# Minibinder mutants against 6-carboxy-5,6,7,8-tetrahydropterin synthase

The target was bacterial 6-carboxy-5,6,7,8-tetrahydropterin synthase.

Target sequence: MILRKEYWFEAAHFIYNHPGKCRNLHGHSYKLFVLLEGQVNAETGMIIDFDDLSKVVVEKVISKLDHRFLNDLIPLSTAENISVWIWEQLKPELPALCQIEVYETTDNCVIYRGA

Starting binder, the first parent: GLNMTPDERIARLRELKDRLRAAFRYYGRGGSRRDRRLARRAYARHEEVLQVIFTLEYAVRLARQ

Predicted structure:
């Protein structure tokens, strides 16, 4: 069984070829989907409590990326590299993590499964 | 009005941005052509305001270096 939860963060990065100039700065509303695969716990009826999941995602990802200049943490901050970074933050805390999906725009999505 | 610091101006712009996000999420749940049009317009304005916020935040960062 797979659960999926949506998160949002707003961040900026410089265009790859023109770092350091304000006109080369792009802000994005990123949408993050976090997908866990597991068995339903017989005592709780859940794979994980969604509030517990959100505490981890907020603490490890959202609080570090939201309202930030992504280049400070991810020097080449393409959607692909952002996805790998997010996975690396979440997987140790969420062993059941099977997929993330990162939307940089409403149409542009990177799906990453840890490989 | 009062002279606002850059940080106060950014905070007010964030309030506007949050209202625009609420608007495009609200209209995005609607099925009518009007709802979809309002959602797209609110989203476009949200992205414009977001860009202004980051431009101001970066200018403040440079001024503090």
């Amino acid at each position: 069984m797979i659960l999926r939860k949506e998160y949002w963060f707003e961040a900026a990065h410089f265009i790859y070829n023109h770092p350091g100039k304000c006109r080369n700065l792009h802000g994005h509303s990123y949408k993050l989907f976090v997908l866990l695969e597991g068995q339903v716990n017989a005592e709780t009826g859940m794979i994980i409590d969604f509030d517990d999941l959100s505490k981890v995602v907020v603490e490890k990802v959202i609080s570090k990326l939201d309202h930030r200049f992504l280049n400070d943490l991810i020097p080449l901050s393409t959607a692909e590299n952002i996805s790998v970074w997010i996975w690396e933050q979440l997987k140790p805390e969420l062993p059941a993590l099977c997929q993330i999906e990162v939307y940089e725009t409403t149409d542009n999505c990177v799906i990453y499964r840890g490989a | 009005g009062l002279n606002m610091t850059p940080d106060e101006r950014i905070a007010r712009l964030r309030e506007l941005k949050d209202r625009l996000r609420a608007a495009f999420r609200y209209y995005g749940r609607g099925g009518s052509r009007r709802d979809r049009r309002l959602a797209r317009r609110a989203y476009a304005r949200h992205e414009e305001v977001l860009q202004v916020i980051f431009t101001l935040e970066y200018a403040v960062r440079l001024a503090r270096q």

Every structure and every effect on binding described here was predicted by computation, and none was measured.

## K17Y/H46N/R61Y

K17Y/H46N/R61Y was a much poorer predicted binder than the parent. Binder K17 had formed a salt bridge with target E10, H46 had hydrogen-bonded to the same glutamate, and R61 had paired with target D72. The mutant could not be placed reliably, so its contacts were unknown, but removing positive charges opposite acidic residues was a plausible cause.

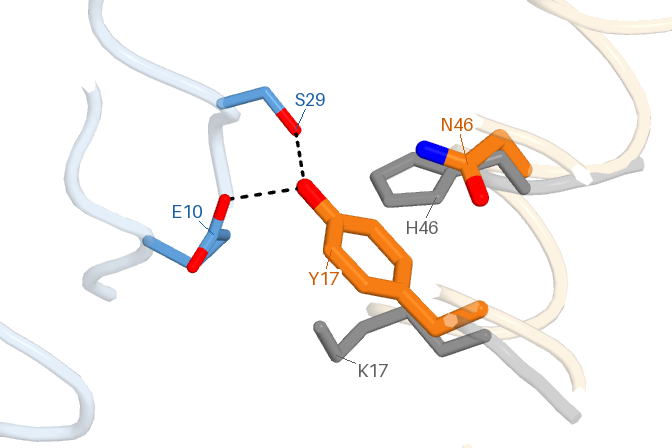
K17Y and H46N near target E10 and S29, with old side chains in gray, new ones in orange and target residues in blue. Throughout, dashed lines are the polar contacts of just the one model drawn; the text follows the consensus of the predictions, so the two can differ.

## R14W/R21F/E57M

The predicted effect of R14W/R21F/E57M was strongly positive, and this mutant became the parent. On the binder's first helix, W14 kept the arginine's contact with target H67 and also lay against E10, while F21 traded a salt bridge to E10 for packing against target W8. On the second helix, M57 rested on target F69, which the glutamate had only grazed.

Hydrogen bonds from binder H46 to target E10 and from binder E47 to target S29 disappeared. Better nonpolar contact with the target's rings probably outweighed these losses, though no single mutation could be credited.

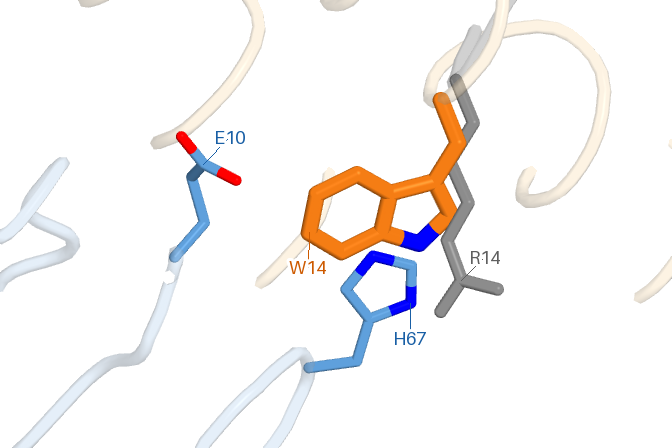
R14W beside target E10 and H67.

## F21I/R25Y/Q51Y

F21I/R25Y/Q51Y had a negative predicted effect. The smaller I21 lost hold of target W8, and Y25 gave up the salt bridge to target E6 for a glancing contact with K31. Binder Q51 had hydrogen-bonded to the target backbone at L25 and G27, whereas tyrosine lay against target C22 and bonded to its backbone. That new contact apparently did not repay the losses.

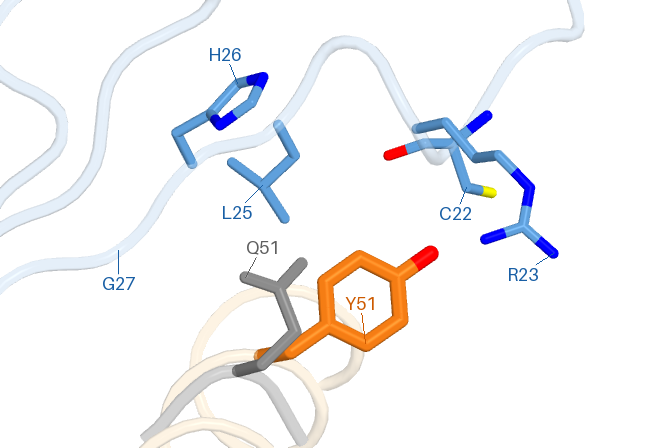
Q51Y with target C22, L25 and G27.

## K17A/E48A/Y58W

Predicted binding was essentially unchanged by K17A/E48A/Y58W, so the parent was kept. A17 lost the salt bridge and packing with target E10, and binder position 48 had no lasting contact in either form. W58 kept the tyrosine's contacts with target F14 and F69 but not with G20 and C22. Elsewhere, binder H46 settled against E10, and Q51 lost its bond to target G27. The mutations may each have mattered little, or a gain may have masked a loss.

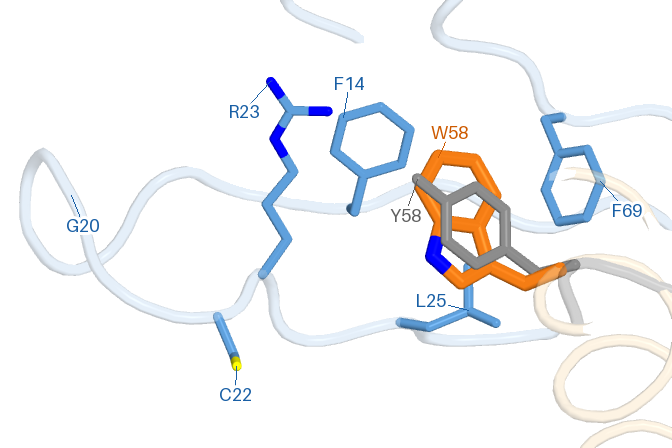
Y58W among target F14, G20, C22 and F69.

## F21Y/Y58F/R61F

For F21Y/Y58F/R61F, the predicted effect was strongly negative. In the parent, F21 met target W8, Y58 lay among target F14, G20, C22 and F69, and R61 paired with target D72. No dependable arrangement emerged for the mutant. Losing the charge at 61 was the largest chemical change, but adding a hydroxyl at 21 or removing one at 58 could also have contributed.

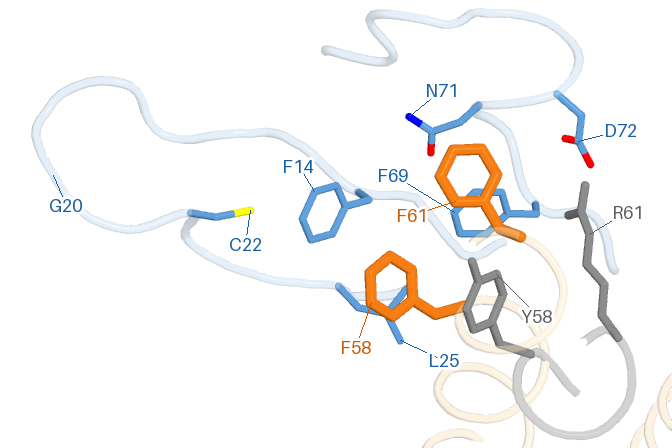
Y58F and R61F near target F14, F69 and D72.

## W14R/K17A/R33P

W14R/K17A/R33P gave a poorer predicted binder. The restored R14 touched target H67 but not E10, and A17 also let go of E10. Binder position 33 did not engage the target, although proline there could have strained the second helix. New contacts from binder H46 to target E10 and from binder E47 to target S29 seemed insufficient to replace what the first helix had supplied.

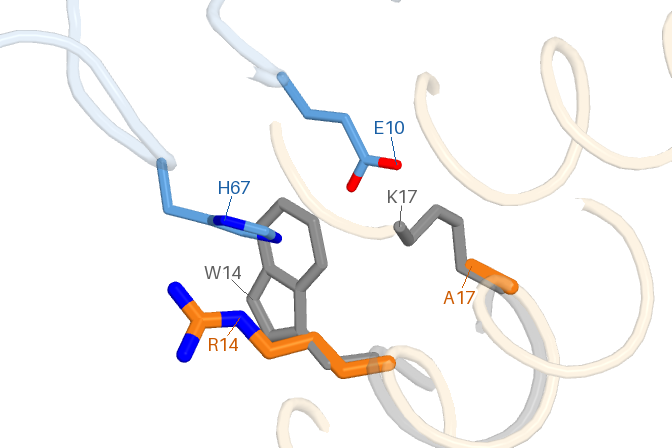
W14R and K17A beside target E10 and H67.

## L50F/F54L/T55I

L50F/F54L/T55I had a large negative effect on predicted binding. Binder F54 had been seated among target E10, A11, A12, G27, H67 and F69. Leucine kept only A12 and G27 of these and met L25 and H26 instead. The bulkier F50 retained target H28 but exchanged E10 for G27, and I55 lost the threonine's faint touch on target L25.

Binder Q51 also lost its backbone hydrogen bonds, H46 switched from target S29 to E10, and binder D18 came near the like-charged E10. Although Y58 gained a bond to the backbone of target K21, the pattern suggested a poorer fit for the second helix.

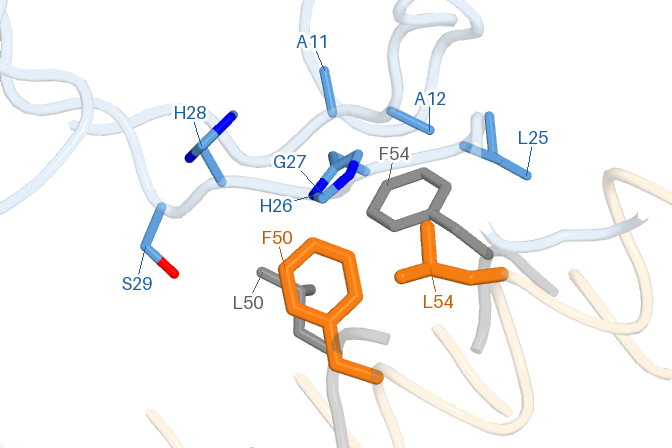
F54L and L50F with target A12, L25, G27 and H28.

## F21Y/Y43Q/H46E

The mutant F21Y/Y43Q/H46E was a poorer predicted binder than the parent. Y21 did not hold the contact with target W8, and Q43 only brushed target T106, against which the tyrosine had rested. E46 replaced a hydrogen bond to target S29 with a negative charge close to target E10, a likely source of repulsion. The salt bridge from binder R25 to target E6 was lost as well.

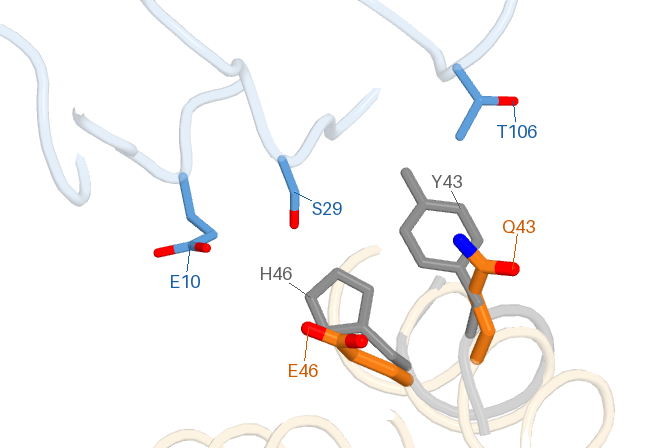
H46E and Y43Q near target E10, S29 and T106.

## F21L/R25E/Y58Q

A strongly negative predicted effect followed from F21L/R25E/Y58Q. Like isoleucine, leucine at binder position 21 lost target W8, suggesting that hydrophobicity alone was not enough there. E25 reversed the charge that had paired with target E6 and found no stable partner. Q58 still reached target F14 and F69, but it offered them no aromatic ring and no longer met G20 or C22.

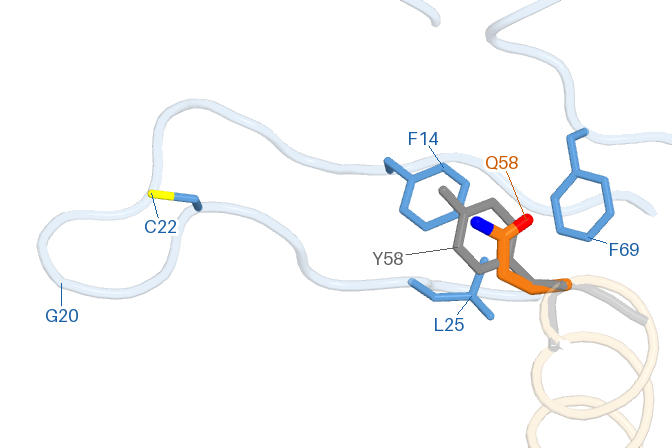
Y58Q among target F14, G20, C22 and F69.

## F21W/F54N/Y58L

F21W/F54N/Y58L was a far poorer predicted binder, and its position on the target was uncertain. The mutations enlarged the ring that had met target W8, put a small polar amide in place of the extensively packed binder F54, and removed the ring facing target F14 and F69. Lost aromatic packing was a reasonable explanation, but there were no reliable new contacts to check it against.

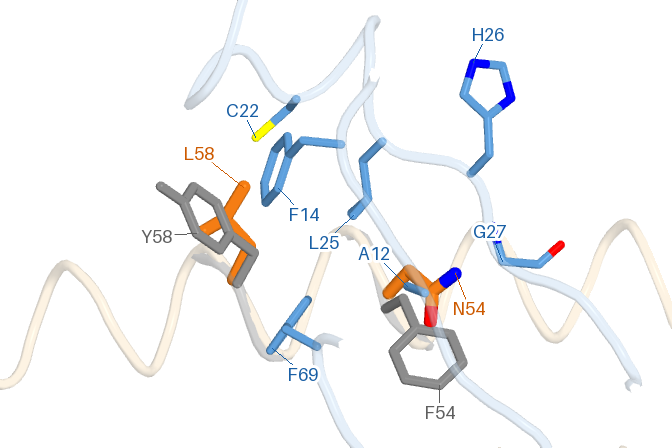
F54N and Y58L, with the mutant laid onto the parent's pose, near target A12, F14, G27 and F69.

## F21I/F54M

The predicted effect of F21I/F54M was strongly negative. I21 again lost target W8. Of the surface that binder F54 had covered, M54 retained only target A11 and A12, while binder L50 picked up target G27. A flexible chain appeared to be a poor substitute for the broad, flat ring, although its cost could not be separated from that of F21I.

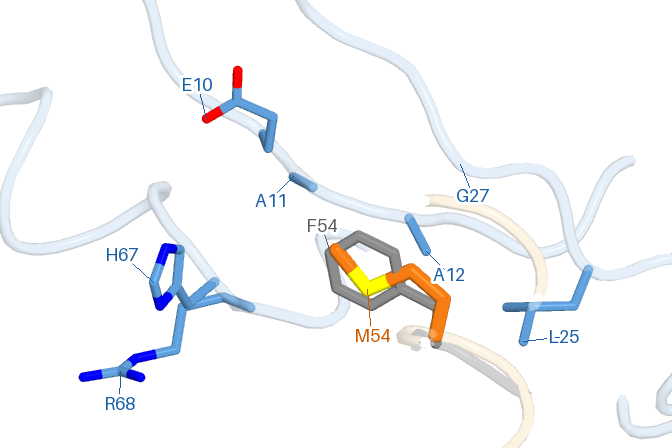
F54M with target E10, A11, A12, G27 and H67.

## K17R/E47H

K17R/E47H was a better predicted binder and was carried forward as the parent. R17 preserved both the packing and the salt bridge with target E10. H47 lightly touched target G27, whereas the glutamate had made no lasting contact. Binder L50 and Q51 both gained packing against G27, and Q51 lost its bond to the backbone of target L25. Arginine's broad charged group may have suited E10 better, or removing a negative charge may have helped the second helix settle.

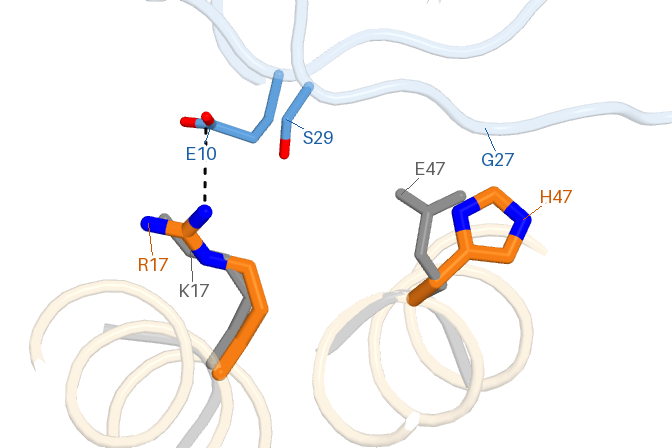
K17R and E47H near target E10, G27 and S29.

## G28E/H46N/Y58W

With G28E/H46N/Y58W the predicted effect was positive, making this mutant the parent. Binder position 28 remained out of steady contact, N46 kept the histidine's hydrogen bond to target S29, and W58 lay against target F14 and F69 as tyrosine had. Binder L50 shifted from target G27 to S29.

These similar contacts did not explain the gain. The larger ring may have covered the target phenylalanines better, and replacing glycine may have steadied the first helix. H46N and Y58W had each appeared in a discarded mutant, which showed how a combination can obscure a usable mutation.

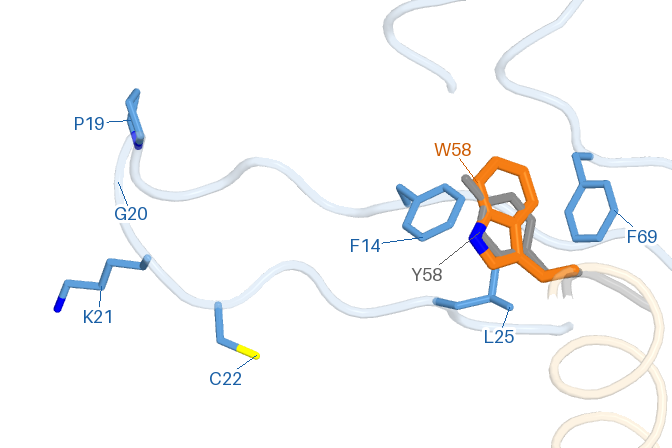
Y58W beside target F14, L25 and F69.

## R17A/F24Y

R17A/F24Y had a negative predicted effect. Y24 lay against target W8 as phenylalanine had, but A17 lost the salt bridge and packing with target E10, and binder D18 came close to that like charge. Binder F54 lost target G27, while R61 gained target F69. The uncompensated charge around E10 was a plausible cause. However, alanine at 17 had been tolerated in K17A/E48A/Y58W, so its cost may have depended on context, and the new hydroxyl could not be excluded.

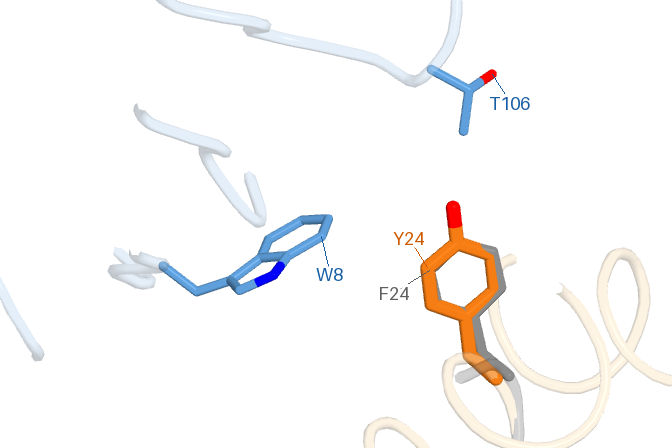
F24Y near target W8 and T106.

## R25N/N46Y/W58F

R25N/N46Y/W58F produced a much poorer predicted binder. The short, neutral N25 lost both the salt bridge to target E6 and packing against W8. Y46 kept the bond to target S29, leaned on that residue and added a bond to E10, while F58 kept target F14 and F69 and added L25. Meanwhile, binder Y43 left target T106 and L50 left S29. The added contacts were apparently worth less than those given up.

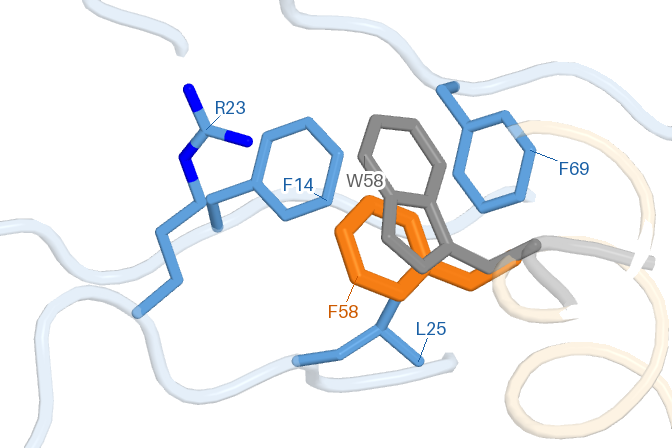
W58F with target F14, L25 and F69.

## Y43N/F54L

The predicted effect was strongly negative for Y43N/F54L. The parent's Y43 had rested on target T106, and its F54 had spanned the surface from target E10 and A12 to H67 and F69. With both rings replaced by smaller side chains, no trustworthy complex was obtained. This agreed with the other F54 replacements without isolating that position.

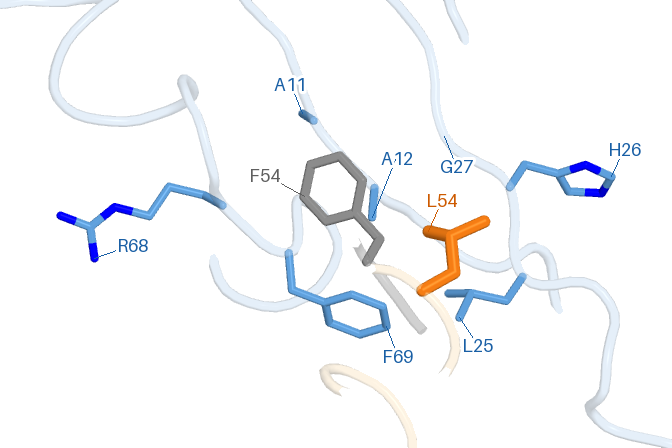
F54L among target A11, A12, G27 and F69.

## R25H/R61Y

R25H/R61Y was a far poorer predicted binder than the parent. The binder's arginines had formed salt bridges with target E6 and D72, and R25 had also lain against target W8. The mutant's placement was too uncertain to assign contacts. Neither tyrosine nor a mostly uncharged histidine would be expected to preserve those charge pairs.

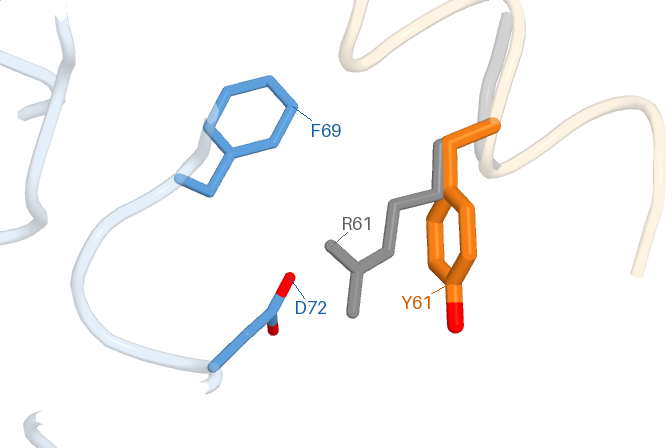
R61Y, with the mutant laid onto the parent's pose, near target F69 and D72.

## Final design: R14W/K17R/R21F/G28E/H46N/E47H/E57M/Y58W

The best design combined R14W/R21F/E57M, K17R/E47H and G28E/H46N/Y58W. It was a much better predicted binder than the start, and its interface was modelled with confidence.

Final sequence: GLNMTPDERIARLWELRDRLFAAFRYYERGGSRRDRRLARRAYARNHEVLQVIFTLMWAVRLARQ

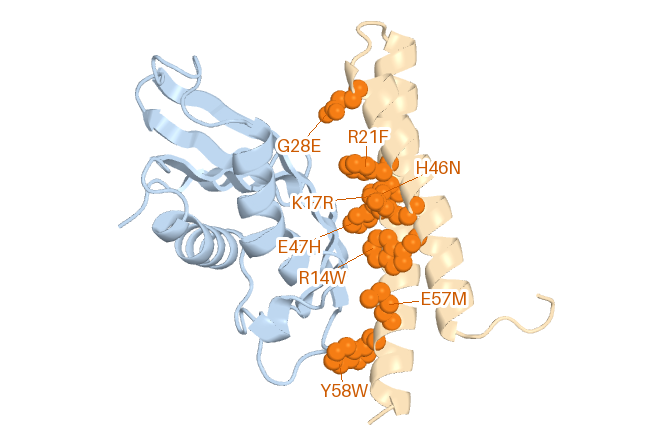
The whole final complex, with the target in pale blue, the binder in pale orange and side chains that differ from the start as orange spheres.

## What the predictions favored

The predictions favored aromatic and nonpolar packing supported by positive charges. Because mutations always came in groups, the preference at each position remained an inference.

On the binder's second helix, phenylalanine was favored at 54, against target E10, A11, A12, G27, H67 and F69. Every mutant with leucine, methionine or asparagine there was a much poorer predicted binder. Around it, L50 covered target E10, H28 and S29, M57 met target F69, and a large aromatic at 58 met target F14 and F69. Binder Y43 rested on target T106, while the neutral amides N46 and Q51 hydrogen-bonded to target S29 and the G27 backbone, respectively.

On the first helix, the favored arrangement put W14 against target E10 and H67, and F21 and F24 against target W8. No mutant with isoleucine, leucine, tyrosine or tryptophan at 21 matched its parent. Arginines at binder positions 17, 25 and 61 complemented target E10, E6 and D72, respectively, with more mixed evidence at 17.

The predictions argued against replacing binder F21 or F54, shrinking Y43, removing the positive charge at 25 or 61, or placing an acidic side chain next to target E10.